# Mutating an antibody against an archaeal winged helix-turn-helix protein

The target was a winged helix-turn-helix domain-containing protein from Archaea, possibly a single domain of it.

Target sequence: MAFNPTEKKLLNNLYAVRGWVSTRQIADRARLSWETADKYLKGLSEDDFVLQQSEGKKSLWKFNFDKWSELRKKSKKI

Starting antibody Fv: VH: EVQLQQSGAELVRPGASVKLSCTASGFIFTNGPMHWVKQRPEQGLEWIGRISPSSGRTRYAPKFQDKATITADTSSNTAYLQLSSLTSEDTAVYYCTRNVYYPNGRVTYWGQGTTLTVSS VL: DIQMTQTTSSLSASLGDRVTISCRASQDIYGLLNWYQQKPDGTVKLLIYYTSRLASGVPSRFSGSGSGTDYSLTISNLEQEDIATYFCQQTLSHPFTFGGGTKVEIK

The predicted pose of the binder on its target:
């Protein structure tokens, strides 16, 4: 599966942060509008590339290290 | 507290349609997909499909593409499963499910199930 | 579609026993396998995701292992509340298919 440049930017920034962050926080870090970040984060969460949870009224996002760890093991086995 | 509250039991005739509901609370509904699962005693668990509530995009198991329609209403935090042209094979319990991630691990929430009986 | 097979449909064990439930995929699923518990009243919860990750709030007596096509769920010390049916599920590709289930009963 190929990711577009915006998705890669979000994934790279989430990887660097390592923890749970709000849409505002990751949008600012990735230099994206809130709306753009929200749209792509929701798409990335559809197949668990990004984890989501709620804290009150705001969305929190995190890089899914567990899924990526399993996928990287796959790519290293040739 | 996360809840997935499903609509009540349904008794319907062959050939009819039914629309089952699953109302969510305790998480941001639009942030991830809602899934539907069918259970019959002899057939076990079958994944029907899922919807991304934010976009309305769906994925279906091939077996259910002409049987099921999954929709969502973001204003009421409700996912729906519509089943058409009902037959006795549609008699089952139907569950909605949702993944939610916490610092100490994941939970997959399941609704309480809706029993559908298709009887002449 | 990826077929998931649980060869044992039911088993009986004593309290305190170590119980192992097997699940096999029709192709490599790269560890993208969940385990669910369904109680007799119909309630379902996630026990294990991604082969060996313990879901939040699940007792440590549950563990998962496996790779490739062969996976297992282990209950290290069977308790009365563990009377249930256990299902595996692959999440590599749609449709996310389930195994047929393994019912655990107390002797």

The site spanned helical residues (K42, S45, E46, D66, K67, S69, E70, L71), a strand (L51 to S54) and loop residues (M1, D47, D48, N64). Target residues carry no prefix, while H: and L: mark the antibody's heavy and light chains, each numbered sequentially.

All structures and binding outcomes here were computed, not measured. Each mutant was built from and compared with the incumbent, the best design so far.

## 1. H:N31Y + L:Y49F + L:Y50F

These mutations were predicted to make the antibody bind far less potently than the starting design. H:N31 had hydrogen-bonded to S45 and S59, and L:Y50 to N64, while L:Y49 grazed D66. Added bulk or lost hydroxyls may have hurt, but the mutant could not be placed reliably.

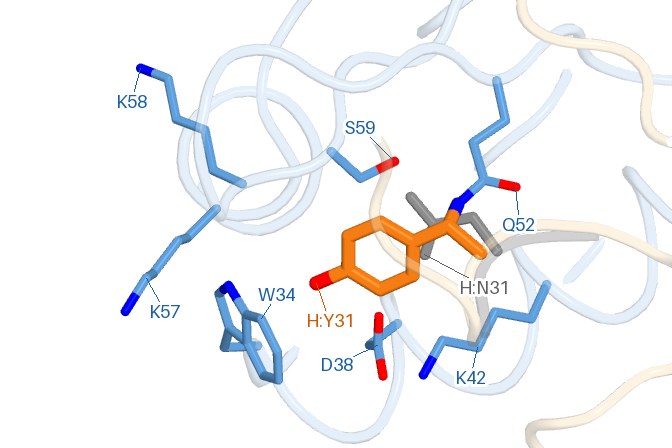
H:N31Y near Q52 and S59, with the old side chain gray, the new orange and target residues blue. Dashes in these pictures mark polar contacts in a single prediction; the text goes by what most predictions agree on, which may be fewer bonds.

## 2. H:T30Q + H:N99S + H:Y101F

The computed verdict was worsened binding. The original residues had hydrogen-bonded to K42, Q52 and D48, respectively. Phenylalanine lacks tyrosine's hydroxyl for bonding to D48, a plausible cost that the uncertain structure could not confirm.

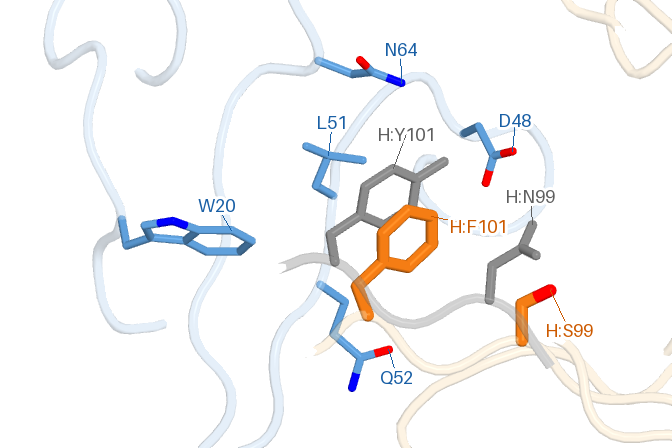
H:Y101F and H:N99S with D48, L51 and Q52.

## 3. H:S54F + H:R57Q

In simulation, this mutant bound far less favorably than the incumbent. Glutamine removed the charge behind H:R57's salt bridge to E46, and phenylalanine added bulk where H:S54 had brushed K42. No dependable pose emerged to separate these effects.

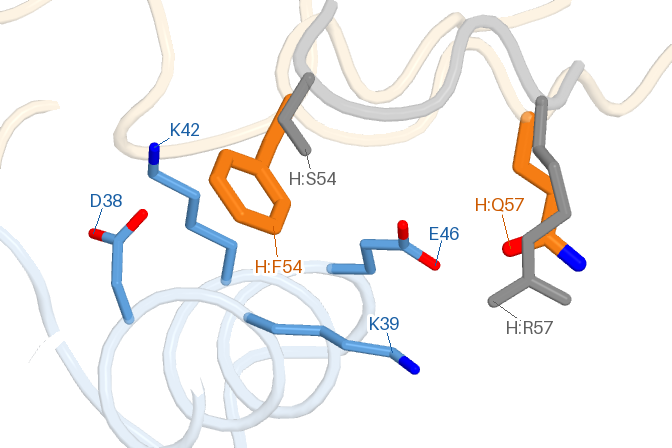
H:S54F and H:R57Q, overlaid on the earlier pose, with K42 and E46.

## 4. H:R57F + L:Y30H

With this pair, predicted binding came out much weaker. H:R57 again lost the charge that paired with E46, and histidine replaced a tyrosine resting against K74. The new contacts were uncertain, but the repetition suggested that the salt bridge mattered.

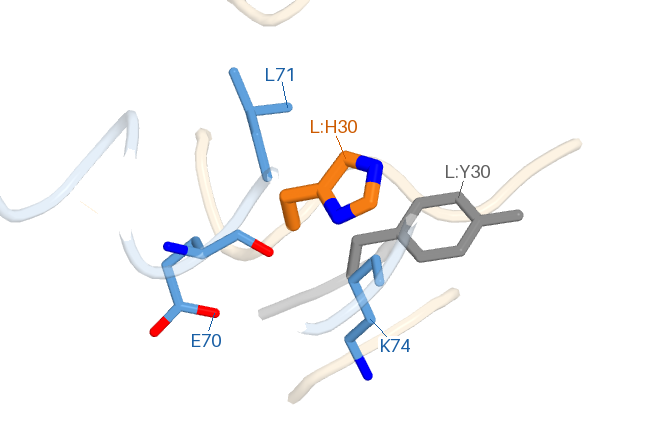
L:Y30H with E70, L71 and K74.

## 5. H:N31D + H:S52A

This mutant was predicted to bind more tightly and became the incumbent. H:D31 traded asparagine's bonds to S45 and S59 for hydrogen bonds to the backbone and side chain of S54, lying along Q52 to S54. A carboxylate is well suited to accepting such bonds.

H:A52 lost serine's hydrogen bond to E46 but stayed against it. Elsewhere, H:R57 gained packing with E46, and L:Y49 gained packing and a hydrogen bond with D66. Neither mutation was tested alone.

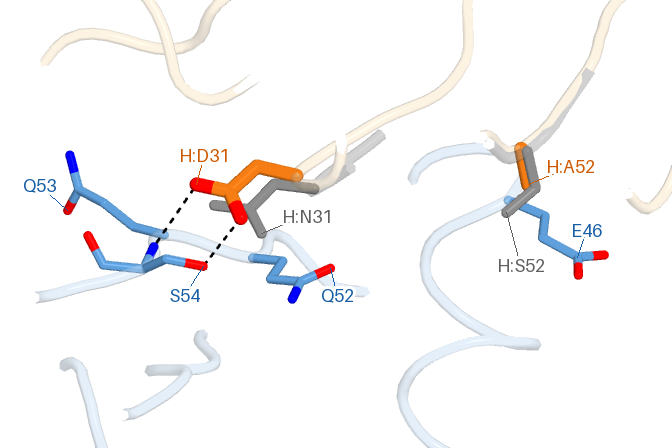
H:N31D and H:S52A with E46 and Q52 to S54, the old binder overlaid on the new pose.

## 6. H:I28T + H:D31N + H:N99D

Swapping these in gave a far weaker predicted binder. H:I28 and H:D31 had both engaged S54, while H:N99 had hydrogen-bonded to D48. An aspartate beside D48 may have been repelled, although no trustworthy pose showed this.

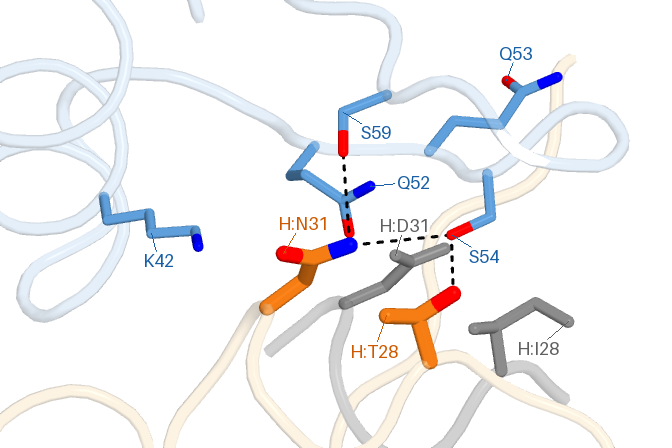
H:D31N and H:I28T with Q52, Q53 and S54.

## 7. H:R50F + L:Y50M

These changes were expected to cut binding potency sharply. H:R50 had formed salt bridges with E46 and D47, which phenylalanine cannot make, and L:Y50 had laid its ring against D66 and K67. With the complex unresolved, either loss could have been responsible.

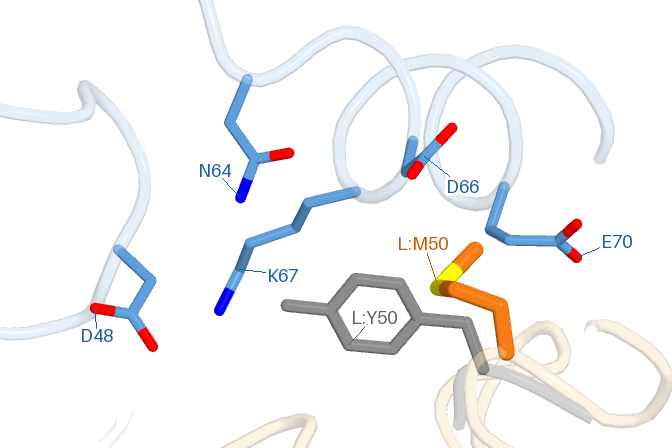
L:Y50M, overlaid on the earlier pose, with D66 and K67.

## 8. H:Y101W + L:R53K + L:L92F

The modelled verdict was greatly improved binding, and all three mutations were carried forward. H:W101 gave up tyrosine's hydrogen bond to D48 but packed against N64 as well as D48 and L51. L:F92 settled against M1, which leucine had only skimmed.

L:K53 kept the E70 salt bridge and packing with D66, while losing arginine's polar bonds to D66 and S69. Broader aromatic packing plausibly outweighed those losses.

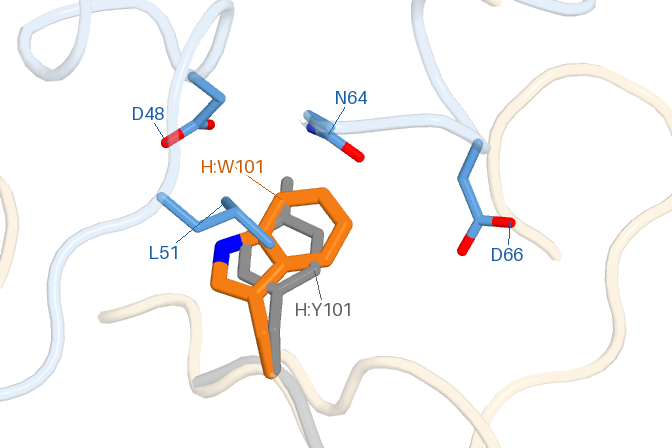
H:Y101W with D48, L51 and N64.

## 9. H:D31N + L:D28S

The simulated complex was far less favorable than the incumbent's. H:N31 hydrogen-bonded to Q52 and S54, but lost the bond to S54's backbone and the packing against Q53 and S54. L:S28 lost a marginal contact with K74, and L:K53 switched its salt bridge from E70 to D66. The reduced hold on the strand seemed the likeliest cause.

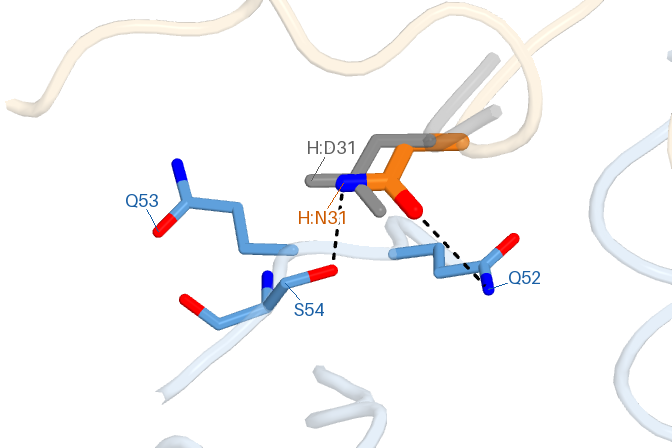
H:D31N with Q52, Q53 and S54.

## 10. H:I28D + H:T30I + L:Y50R

With these mutations, computed binding came out much weaker. Charged residues replaced H:I28, which had leaned on S54, and L:Y50, which had covered D66 and K67. H:T30 had scarcely reached Q52. The geometry was uncertain, but lost packing may have outweighed any attraction between arginine and nearby acids.

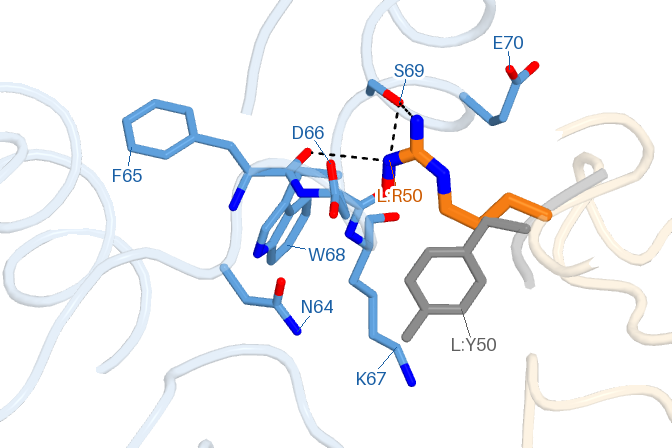
L:Y50R with D66, K67 and E70.

## 11. H:D31S + L:Y30E

This mutant was predicted to bind far more loosely. It adopted a different pose, in which H:S31 left the strand and made a backbone hydrogen bond with K67. L:E30 sat near the like-charged D38, whereas tyrosine had rested on K74. Losing the S54 bonds may have helped dislodge the antibody.

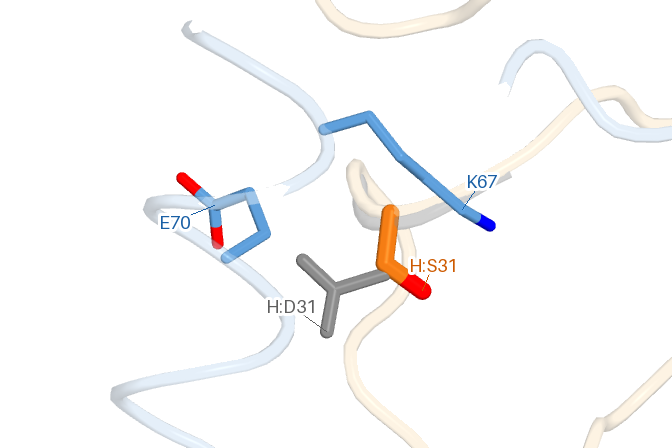
H:D31S with K67 and E70, the old binder overlaid on the new pose.

## 12. H:V107K + L:Y30K

Swapping in two lysines gave a stronger predicted binder, which became the incumbent. L:K30 packed against L71 instead of K74, presumably through its long hydrocarbon stem. Neither H:V107 nor H:K107 made lasting contact with the target. Extra positive charge may have suited this acidic site, but the contacts alone did not explain the gain.

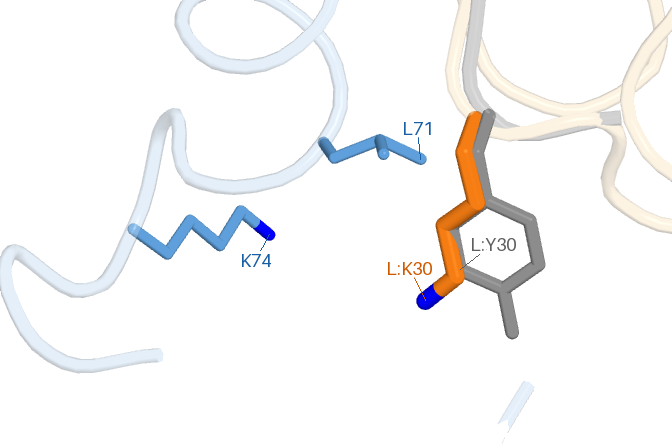
L:Y30K with L71 and K74.

## 13. H:R57N + L:K30V + L:L32F

This trio was predicted to leave the antibody a far less potent binder. Asparagine could not keep the E46 salt bridge, valine shortened a side chain touching L71, and phenylalanine enlarged one lying against K67 and L71. Without a reliable structure, the blame could not be divided.

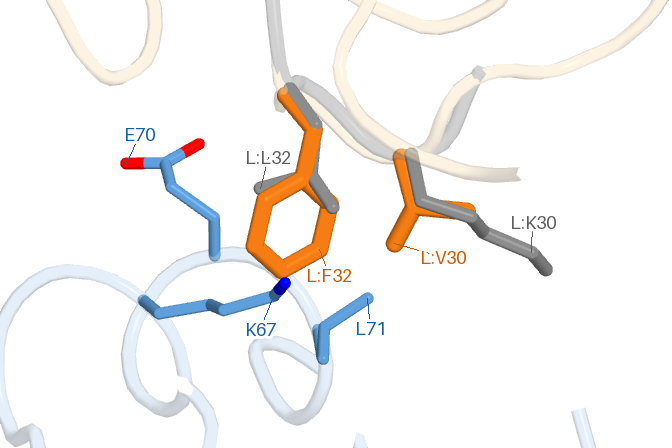
L:L32F and L:K30V, overlaid on the earlier pose, with K67 and L71.

## 14. L:Y49D + L:Y50F + L:F96M

The computed verdict was much worse binding. L:Y49 had hydrogen-bonded to D66, which aspartate would probably repel. L:Y50 had lain against D66, K67 and E70, while L:F96 had hardly met D47. Where the replacements sat remained unclear.

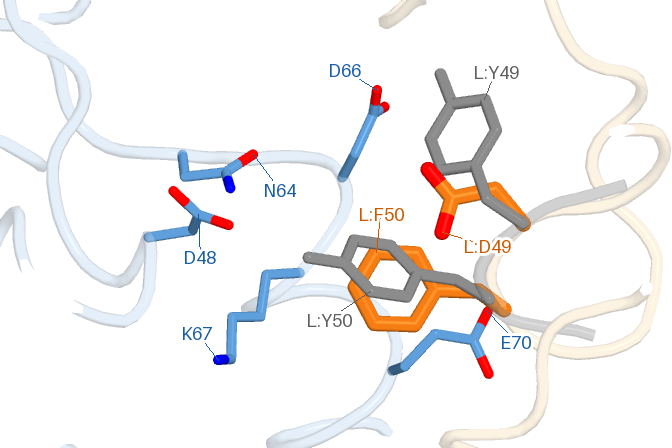
L:Y50F and L:Y49D, overlaid on the earlier pose, with D66, K67 and E70.

## 15. H:I28F + H:R50G + H:S55K

In simulation, this mutant bound far less favorably. H:F28 still touched S54, but glycine erased H:R50's salt bridges to E46 and D47. H:K55 lost serine's hydrogen bond to E46 and merely brushed K39.

The pose shifted, separating L:F92 from L71 and breaking L:H94's bond to D47. A new salt bridge from H:R59 to D47 apparently could not compensate.

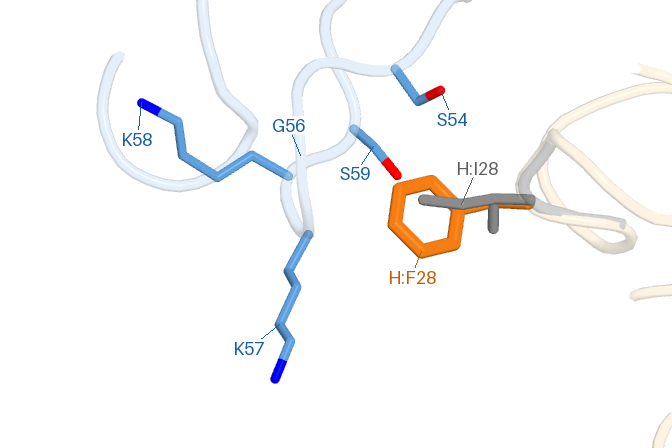
H:I28F with S54 and G56 to S59, the old binder overlaid on the new pose.

## 16. H:S54T + L:Y50D

With this pair, modelled binding came out far weaker. H:S54 had only grazed K42 and Q52. L:Y50D replaced a packed ring with an acid beside D66 and E70, making it the likelier culprit, though no pose was convincing.

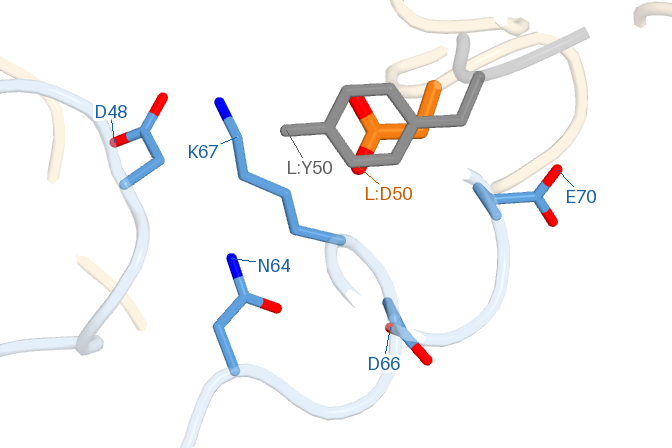
L:Y50D with D66, K67 and E70.

## 17. H:S54N + L:L32F

The prediction was a much looser binder. H:S54 had been peripheral, whereas L:L32 had nestled against K67 and L71. As in mutant 13, phenylalanine may have crowded that helix, but its placement was uncertain.

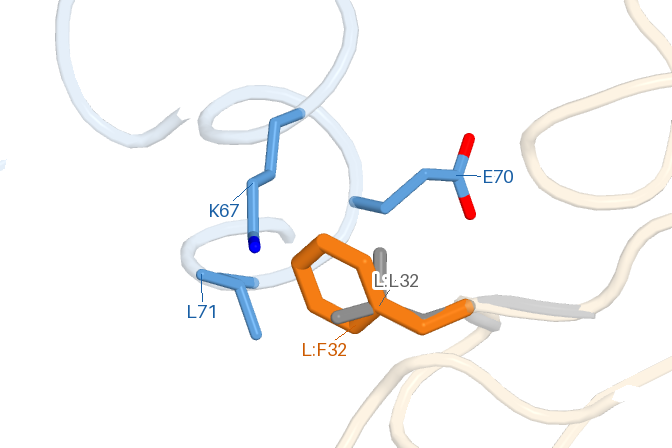
L:L32F, overlaid on the earlier pose, with K67, E70 and L71.

## 18. H:P33I + H:W101Y + L:K30Y

These swaps left a weaker predicted binder. H:I33 gained packing against E46 while H:A52 lost it. H:Y101 recovered its hydrogen bond to D48 but lost N64, and L:Y30 touched K74 instead of L71. L:Y50 also lost its packing with E70, and L:F92 with L71. The restored hydrogen bond apparently did not repay the lost packing.

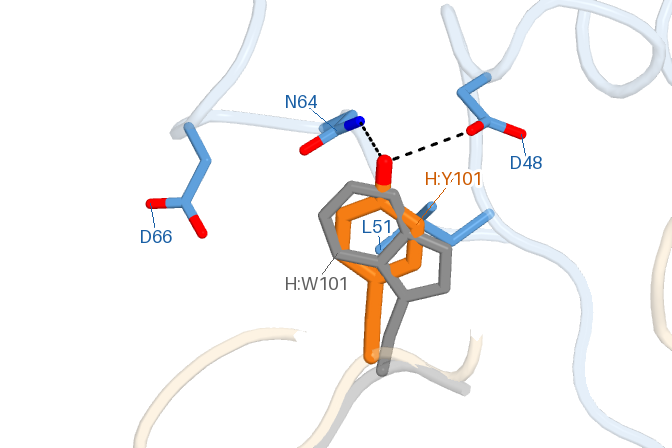
H:W101Y with D48, L51 and N64.

## The resulting design

Mutant 12 was the best overall, with a confidently modelled interface and far better predicted binding than the start. It carried H:N31D + H:S52A + H:Y101W + H:V107K + L:Y30K + L:R53K + L:L92F.

Final sequence: VH: EVQLQQSGAELVRPGASVKLSCTASGFIFTDGPMHWVKQRPEQGLEWIGRIAPSSGRTRYAPKFQDKATITADTSSNTAYLQLSSLTSEDTAVYYCTRNVWYPNGRKTYWGQGTTLTVSS VL: DIQMTQTTSSLSASLGDRVTISCRASQDIKGLLNWYQQKPDGTVKLLIYYTSKLASGVPSRFSGSGSGTDYSLTISNLEQEDIATYFCQQTFSHPFTFGGGTKVEIK

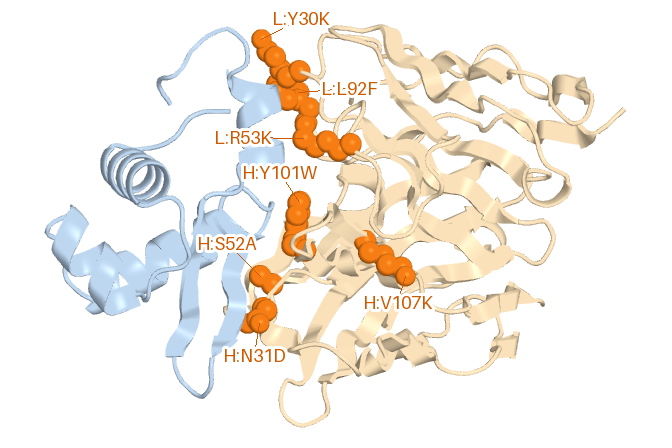
The final complex, with the target pale blue, the binder pale orange and side chains that differ from the start as orange spheres.

## What this target wants

Because mutations always came in groups, preferences at single positions remained inferences. The predictions favored positive or hydrogen-bonding partners for the target's acids: H:R50, H:R57 and H:S55 at E46, H:R50 and L:H94 at D47, L:Y49 at D66, and L:K53 at E70. On the strand they favored an acceptor, H:D31, bonded to S54, with H:I28 packed alongside.

For packing, they favored aromatics at H:W101 (D48, L51, N64), L:Y50 (D66, K67, E70) and L:F92 (M1, L71), with the aliphatic chains of L:L32 and L:K30 against L71.

They disfavored combinations that removed either arginine at E46, replaced H:D31 or L:Y50, enlarged L:L32 to phenylalanine, or put acids beside D48, D66 or E70.